Minibinder edits against a Bacteroidales HTH LuxR-type domain-containing protein

The starting design was a 93-residue helical minibinder that lay against its target, an HTH LuxR-type domain-containing protein from Bacteroidales, mainly through its second and fifth helices.

Target sequence: MTAEEFKSTILPAYGAMAATARKILGDDEIAKDAVQDVMRALWEGRERLNAVANGAAYAIRAVRNRCLDIHRQNAGTVMTAVDDVAEAIAVEKNDDLRRLELLSSAIEQLGEPRRTILRLSLSGKSGIEIARAVNMNEGTVRQHLSRSRKELRKLIIQYENI

Starting binder: SSRRQVARVSRLIEFALEAGPGGVEVLFITGNHEISRDDFLRALDEARRRMSGEKAELASAIYERVSKLPENASFDELGDAAQDAVAEYRRRR

Predicted starting complex, target first:
């Protein structure tokens, strides 16, 4: 993601991130610090942020995960059974978010024409619309999509094993 | 188990329809490639009950198209049908 893309897709989510952080953490200063930390991390990692479908939703999800981590740290000074259950739930949600982040990286590893075909599908095009756009038979497009899905699953599984 | 799988896929369906026009394709990359047509329809129906407006209409369009597939339809056939349903729905808007 370029600096211009970051400014147009991630930075405008600041207000929603702050509102989310205030709801979770209950303290304006702690919430501000959490949002700033997430913004810094997103900026520093922006080269890995490929053109995702919804940058704002990604940013809000990142701040929610950070706030849950902070809440667990604070709860470490006051332990309860409820905090243990909340941590288990957050771990499960992190697995889904991690899969989406891995998907963005894995798409860059596809060869052509599969990467182009997959990106058209990710933009909401049907098989026939993709076939028309890339001047291929619809059957050939569907075969490329099937193989792309299989290759991406394989890459995601390999990365998760690290 | 089938019930746990249905519940997981139901949550993924909700995320997919929130993610925009490509969210269904993401589901069929990251989701459970072993799910049957009938279990997918059950998961879709569960997710639909938690949705409203355009997203509920999208879920219904997917349900209608997928329900016409053979019971033994492959995961890729489910994905192709679901994506075509989404593309057609959005094109008519």

On binder helix 2, V26 and I29 met a leucine-rich target surface around L103, while E25 formed a salt bridge with target R149. Helix 5 presented D76, D80 and D84 to target R142 and R149, and between the first two helices, binder P21 rested on target S123.

All structures and outcomes here were computed, with each effect judged from a predicted interface and none measured. Edits always refer to the binder, and each mutant was built from and compared with the parent, the best design up to that point.

The I29D/H33W mutant underperformed badly in silico. I29 had lain against target L103, R149 and L152, and H33 against target R153. The mutant could not be placed reliably, so its contacts were unknown. Burying a carboxylate among leucines was a plausible cost, though the bulky tryptophan may also have contributed.

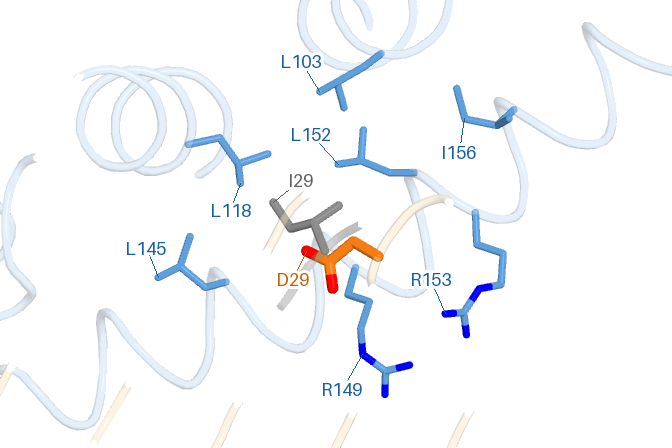
I29D beside target L103, R149 and L152, with the old side chain in gray, the new one in orange and target residues in blue. These views use one predicted model apiece and draw its polar contacts as dashes; the text goes by what most predictions agree on, which may be fewer bonds.

With P21S and E25G, predicted affinity was lower. Serine only grazed target S123 and G124. Glycine gave up the glutamate's salt bridge to target R149, its hydrogen bond to target S121 and most of its packing, and the binder moved. Glycine also tends to destabilize helices.

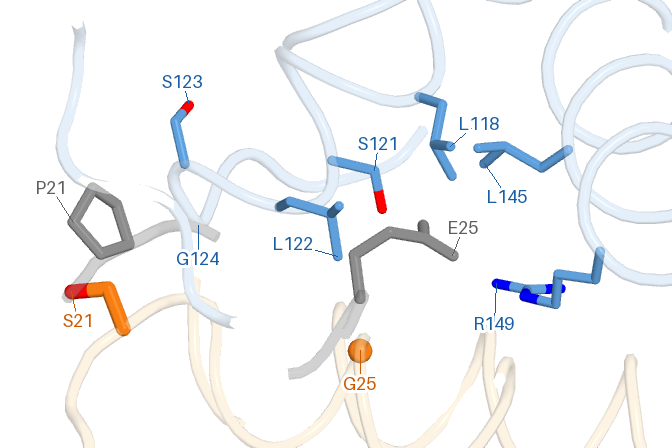
E25G and P21S with target L118, S121, L122, S123 and R149.

D84Q with R91V came out behind in the prediction. D84 had paired with target R142 and hydrogen-bonded to the backbone of target G127, while R91 had paired with target E129. Neither uncharged replacement held a contact and the binder settled differently, suggesting that these charges helped position helix 5.

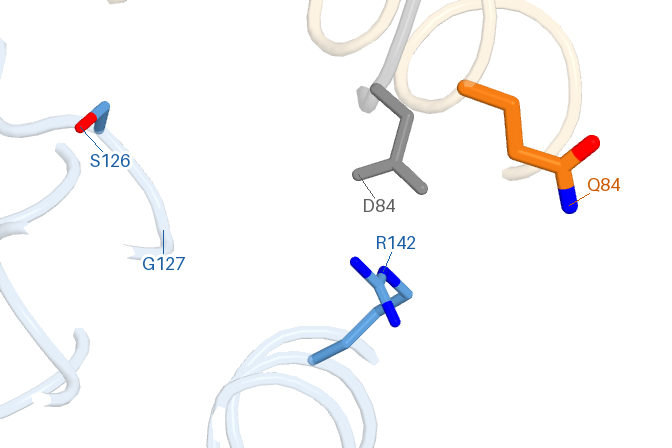
D84Q with target S126, G127 and R142.

E18P and G79A improved the modelled interface. G79 had hardly reached target R149, whereas alanine's methyl group rested against it and probably also steadied the helix. Position 18 made no lasting contact with either side chain, although binder P21 now reached target G124, and I29 lost a backbone hydrogen bond to target R153. The alanine offered the clearer explanation but was never tested alone. This mutant became the parent.

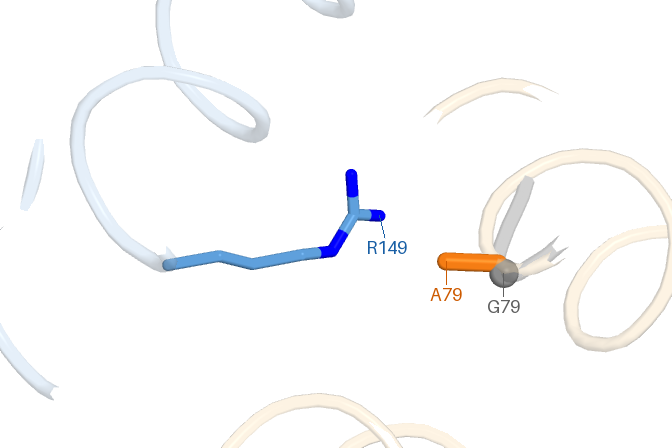
G79A beside target R149, with the old binder overlaid on the new pose.

The G31Y/A87Q mutant was expected to reduce affinity sharply. Glutamine kept the alanine's contact with target S126 and added a hydrogen bond to target E129, while position 31 traded a faint touch on target R99 for one on target R153. These contacts did not explain the decline.

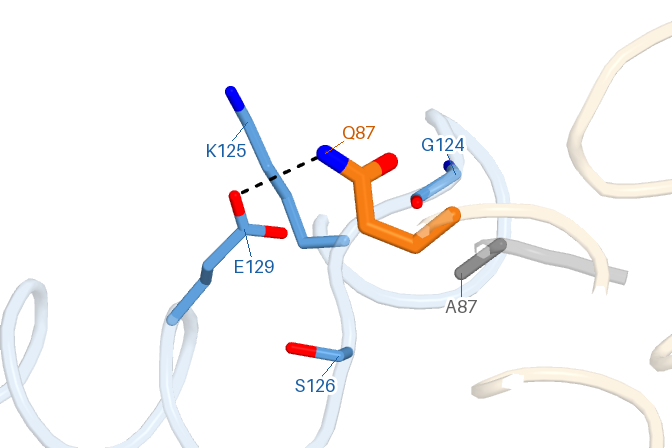
A87Q with target K125, S126 and E129.

Combining P21T with D84Q left predicted affinity much lower. Threonine only brushed target G124, where proline had covered both it and S123, and Q84 again lost the links to target R142 and G127. The binder repositioned, and its G22 lost a backbone hydrogen bond to target L122. Both the loop and helix 5 appeared to have loosened.

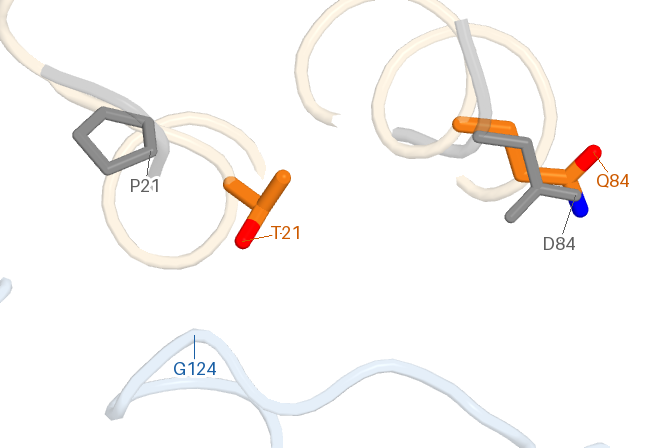
P21T and D84Q, with target G124 drawn and the old binder overlaid on the new pose.

I29T and Q83L fell far behind in the prediction, which gave no dependable binding arrangement. I29 had nestled against target L103 and L152, where threonine would be smaller and more polar. Q83 had hydrogen-bonded to the backbone of target S121, which a leucine side chain cannot do. Either change could have been responsible.

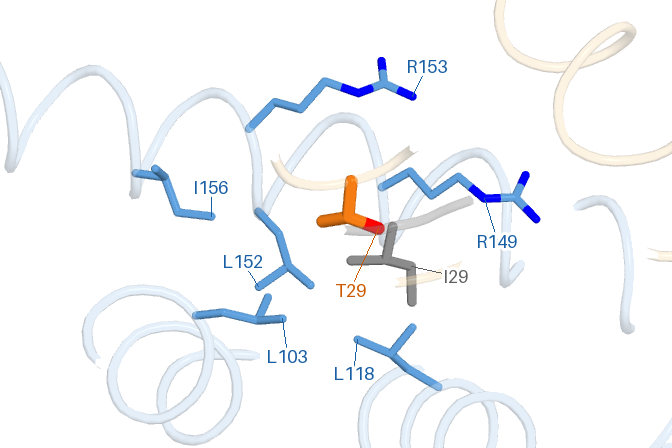
I29T with target L103, L118, R149 and L152.

The A19L/F75D mutant outperformed the parent in silico. Position 19 had no persistent contact before or after, and aspartate gave up the phenylalanine's packing against target R153. An unfavorable approach of binder R8 to target R99 disappeared, but the contacts offered no clear reason for the gain. Both edits were carried forward.

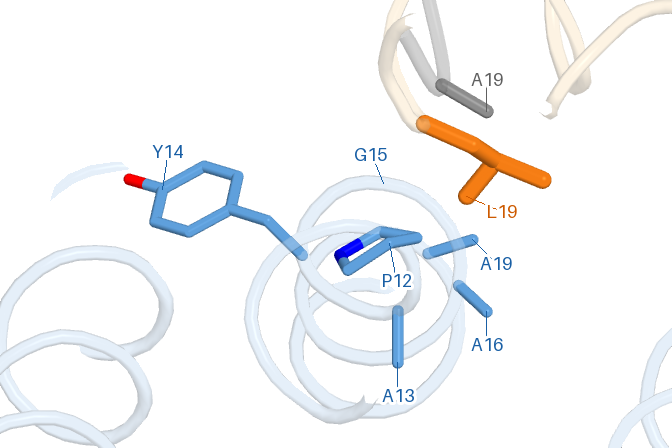
A19L with target P12, A13, Y14, G15 and A16.

The modelled interface deteriorated severely with F28M and R91F. The backbone of F28 had hydrogen-bonded to target R153, which methionine scarcely reached, and F91 lost the arginine's by then marginal contact with target E129. The binder moved, parting its P21 and G22 from target S123 and L122. The ring of F28 may have helped hold the backbone in place.

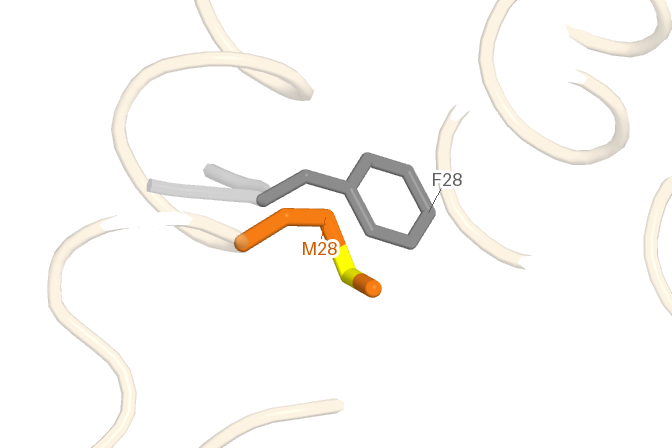
F28M, with no target residue near enough to be drawn.

F15W with P21R was expected to reduce affinity. F15 had leaned on target L97, and the larger tryptophan met target L100 instead. Arginine kept the contact with target G124 but lost S123, and presumably gave the loop less rigidity than proline had.

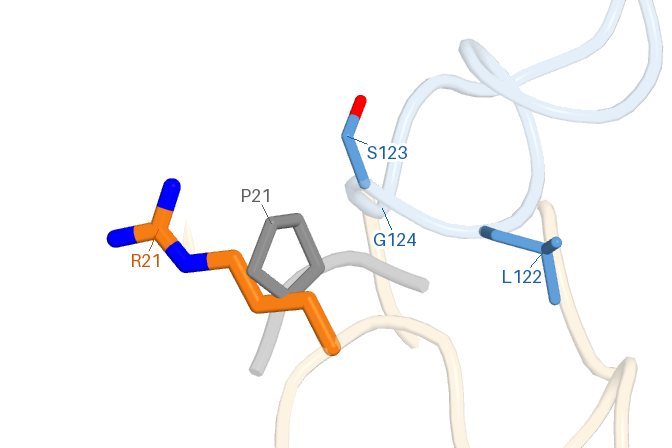
P21R with target L122, S123 and G124.

P21N and R91N underperformed by a wide margin in silico. Both positions kept their contacts, with target S123 and G124 and, faintly, with target E129, so these explained little. Elsewhere, binder L12 and N32 left target D96 and R99. Proline may have mattered more for the loop's shape than for what it touched.

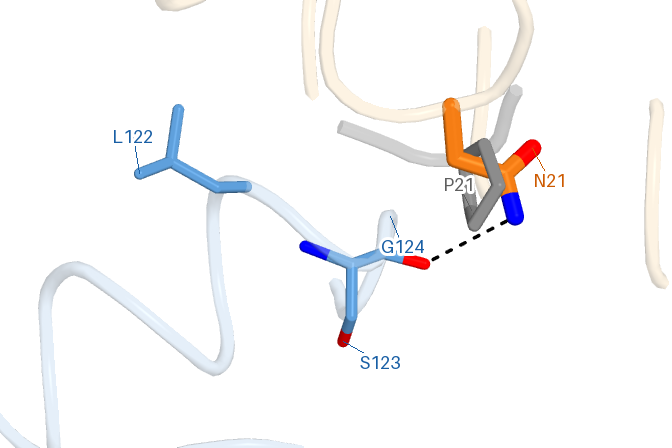
P21N with target L122, S123 and G124.

For D76R with A79S, predicted affinity was far lower, and no trustworthy pose emerged. D76 had hydrogen-bonded to target S146 and formed a salt bridge with target R149, against which A79 also rested. Reversing the charge probably introduced repulsion, while serine put a hydroxyl at a snug contact.

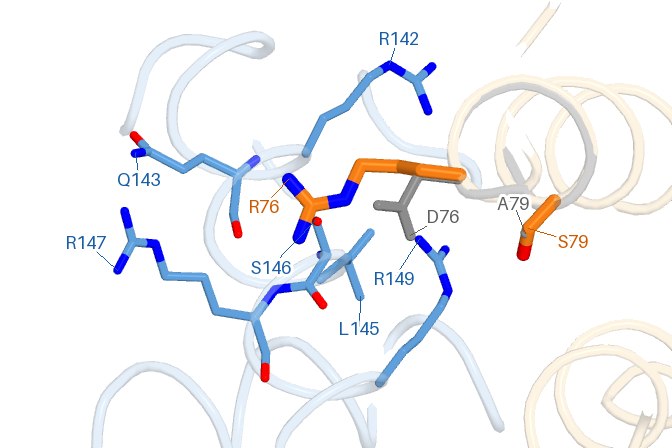
D76R and A79S with target R142, S146 and R149, the mutant overlaid on the earlier design's pose.

The F15Y/E25I mutant came out far behind in the prediction. Tyrosine lost the contact with target L97. Isoleucine lay against target S121 and L122 but, like glycine earlier, could not replace the glutamate's salt bridge to target R149. Nonpolar packing alone seemed insufficient there, although the tyrosine may have shared the blame.

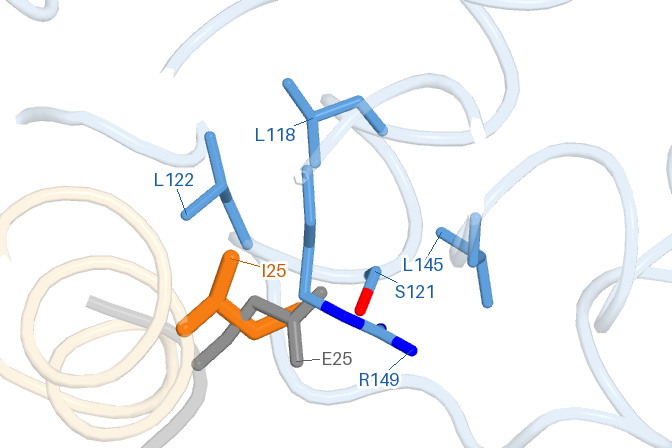
E25I with target L118, S121, L122 and R149.

With F15R and I29V, the modelled interface deteriorated. Arginine exchanged packing against target L97 for a salt bridge to target D96. Valine, one carbon shorter than isoleucine, kept target R149 and L152 but no longer reached L103. The new charge pair apparently did not repay the lost hydrophobic contact.

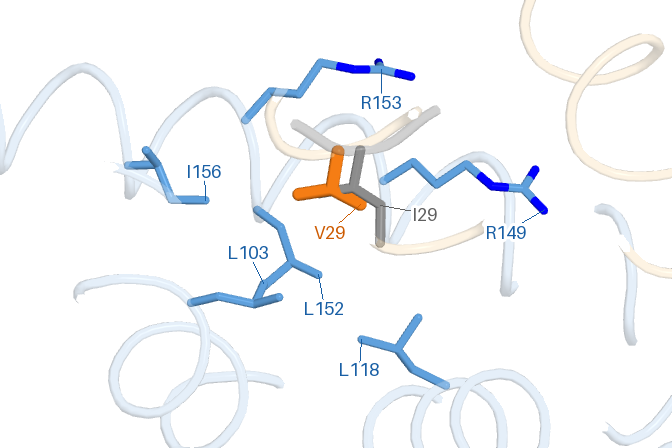
I29V with target L103, R149 and L152.

N32G and L58E were expected to enhance affinity. Glycine dropped the asparagine's contact with target R99, position 58 remained clear of the target, and binder L19 came to rest on target L100. Glycine may have eased the turn after helix 2, but the cause was uncertain. This mutant replaced the parent.

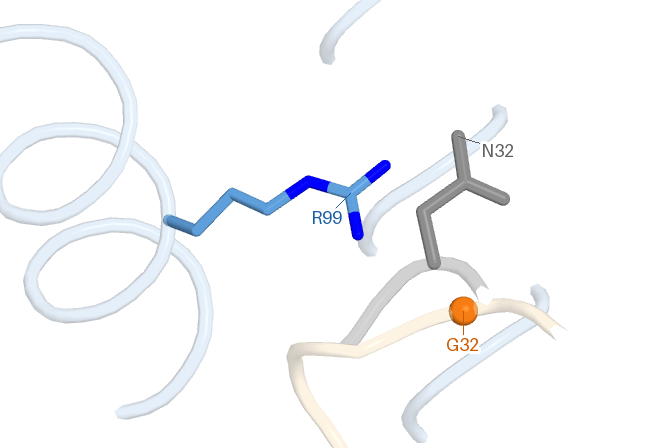
N32G beside target R99, with the old binder overlaid on the new pose.

I29L with Q83M underperformed heavily in silico. Leucine preserved the contacts with target L103, R149 and L152. Methionine lay against target G124 but lost the hydrogen bond to the backbone of target S121, and binder D84 lost its bond to target G127. This pointed toward position 83, though leucine's different branching could also have mattered.

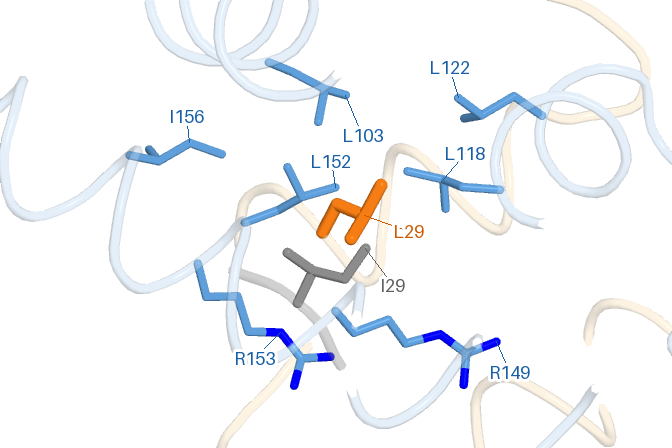
I29L with target L103, L118, R149 and L152.

Predicted affinity was much lower for L19F with F28Y. Position 19 left target L100 for the distant target W43, while tyrosine retained the backbone hydrogen bond to target R153. The binder was displaced, and its P21 and E25 lost target S123 and L118. The larger side chains may have favored a poorer arrangement.

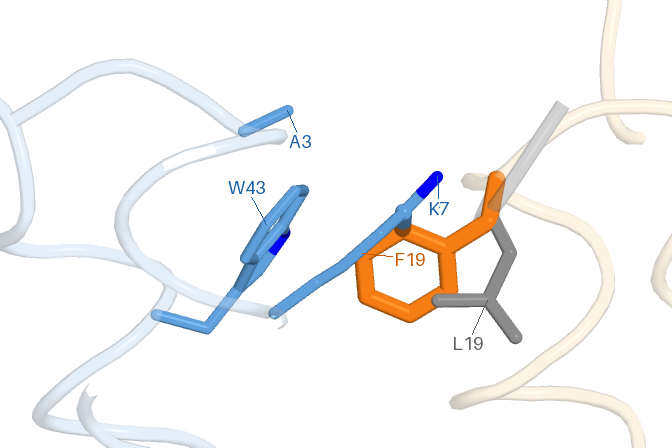
L19F with target A3, K7 and W43, the old binder overlaid on the new pose.

The best design carried E18P, A19L, N32G, L58E, F75D and G79A. It came out far ahead of the start in the prediction, with a confidently modelled interface in which binder P18 also met target G15 and A16.

Final binder: SSRRQVARVSRLIEFALPLGPGGVEVLFITGGHEISRDDFLRALDEARRRMSGEKAEEASAIYERVSKLPENASDDELADAAQDAVAEYRRRR

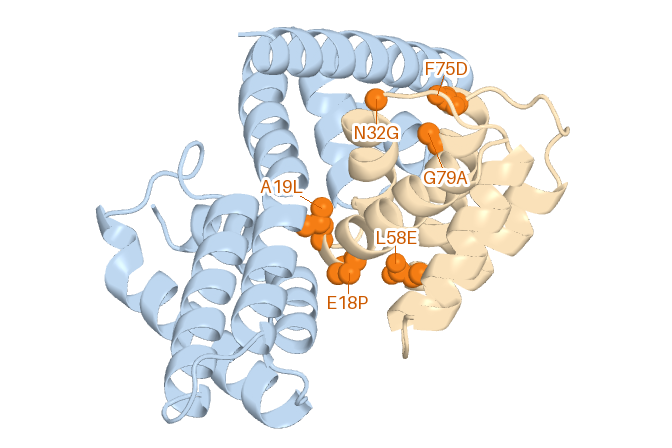
The final complex, with the target in pale blue, the binder in pale orange and side chains differing from the start as orange spheres.

Because edits came in pairs, single-position preferences remained inferences. The predictions favored hydrophobic binder residues against the target's leucines: F15 at L97 and L100, L19 at L100, V26 at L103, and I29 at L103 and L152. They favored acidic binder residues E25, D76, D80 and D84 facing target R142 and R149, with a small alanine at 79. Binder P21 suited the turn at target S123 and G124, F28 lent its backbone to target R153, Q83 supplied a hydrogen bond to the backbone of target S121, and R91 faced target E129. The changes to avoid, by these predictions, were neutralizing or reversing those acids, shortening I29 or making it polar, making position 83 nonpolar, and replacing P21, F15 or F28, even with similar side chains.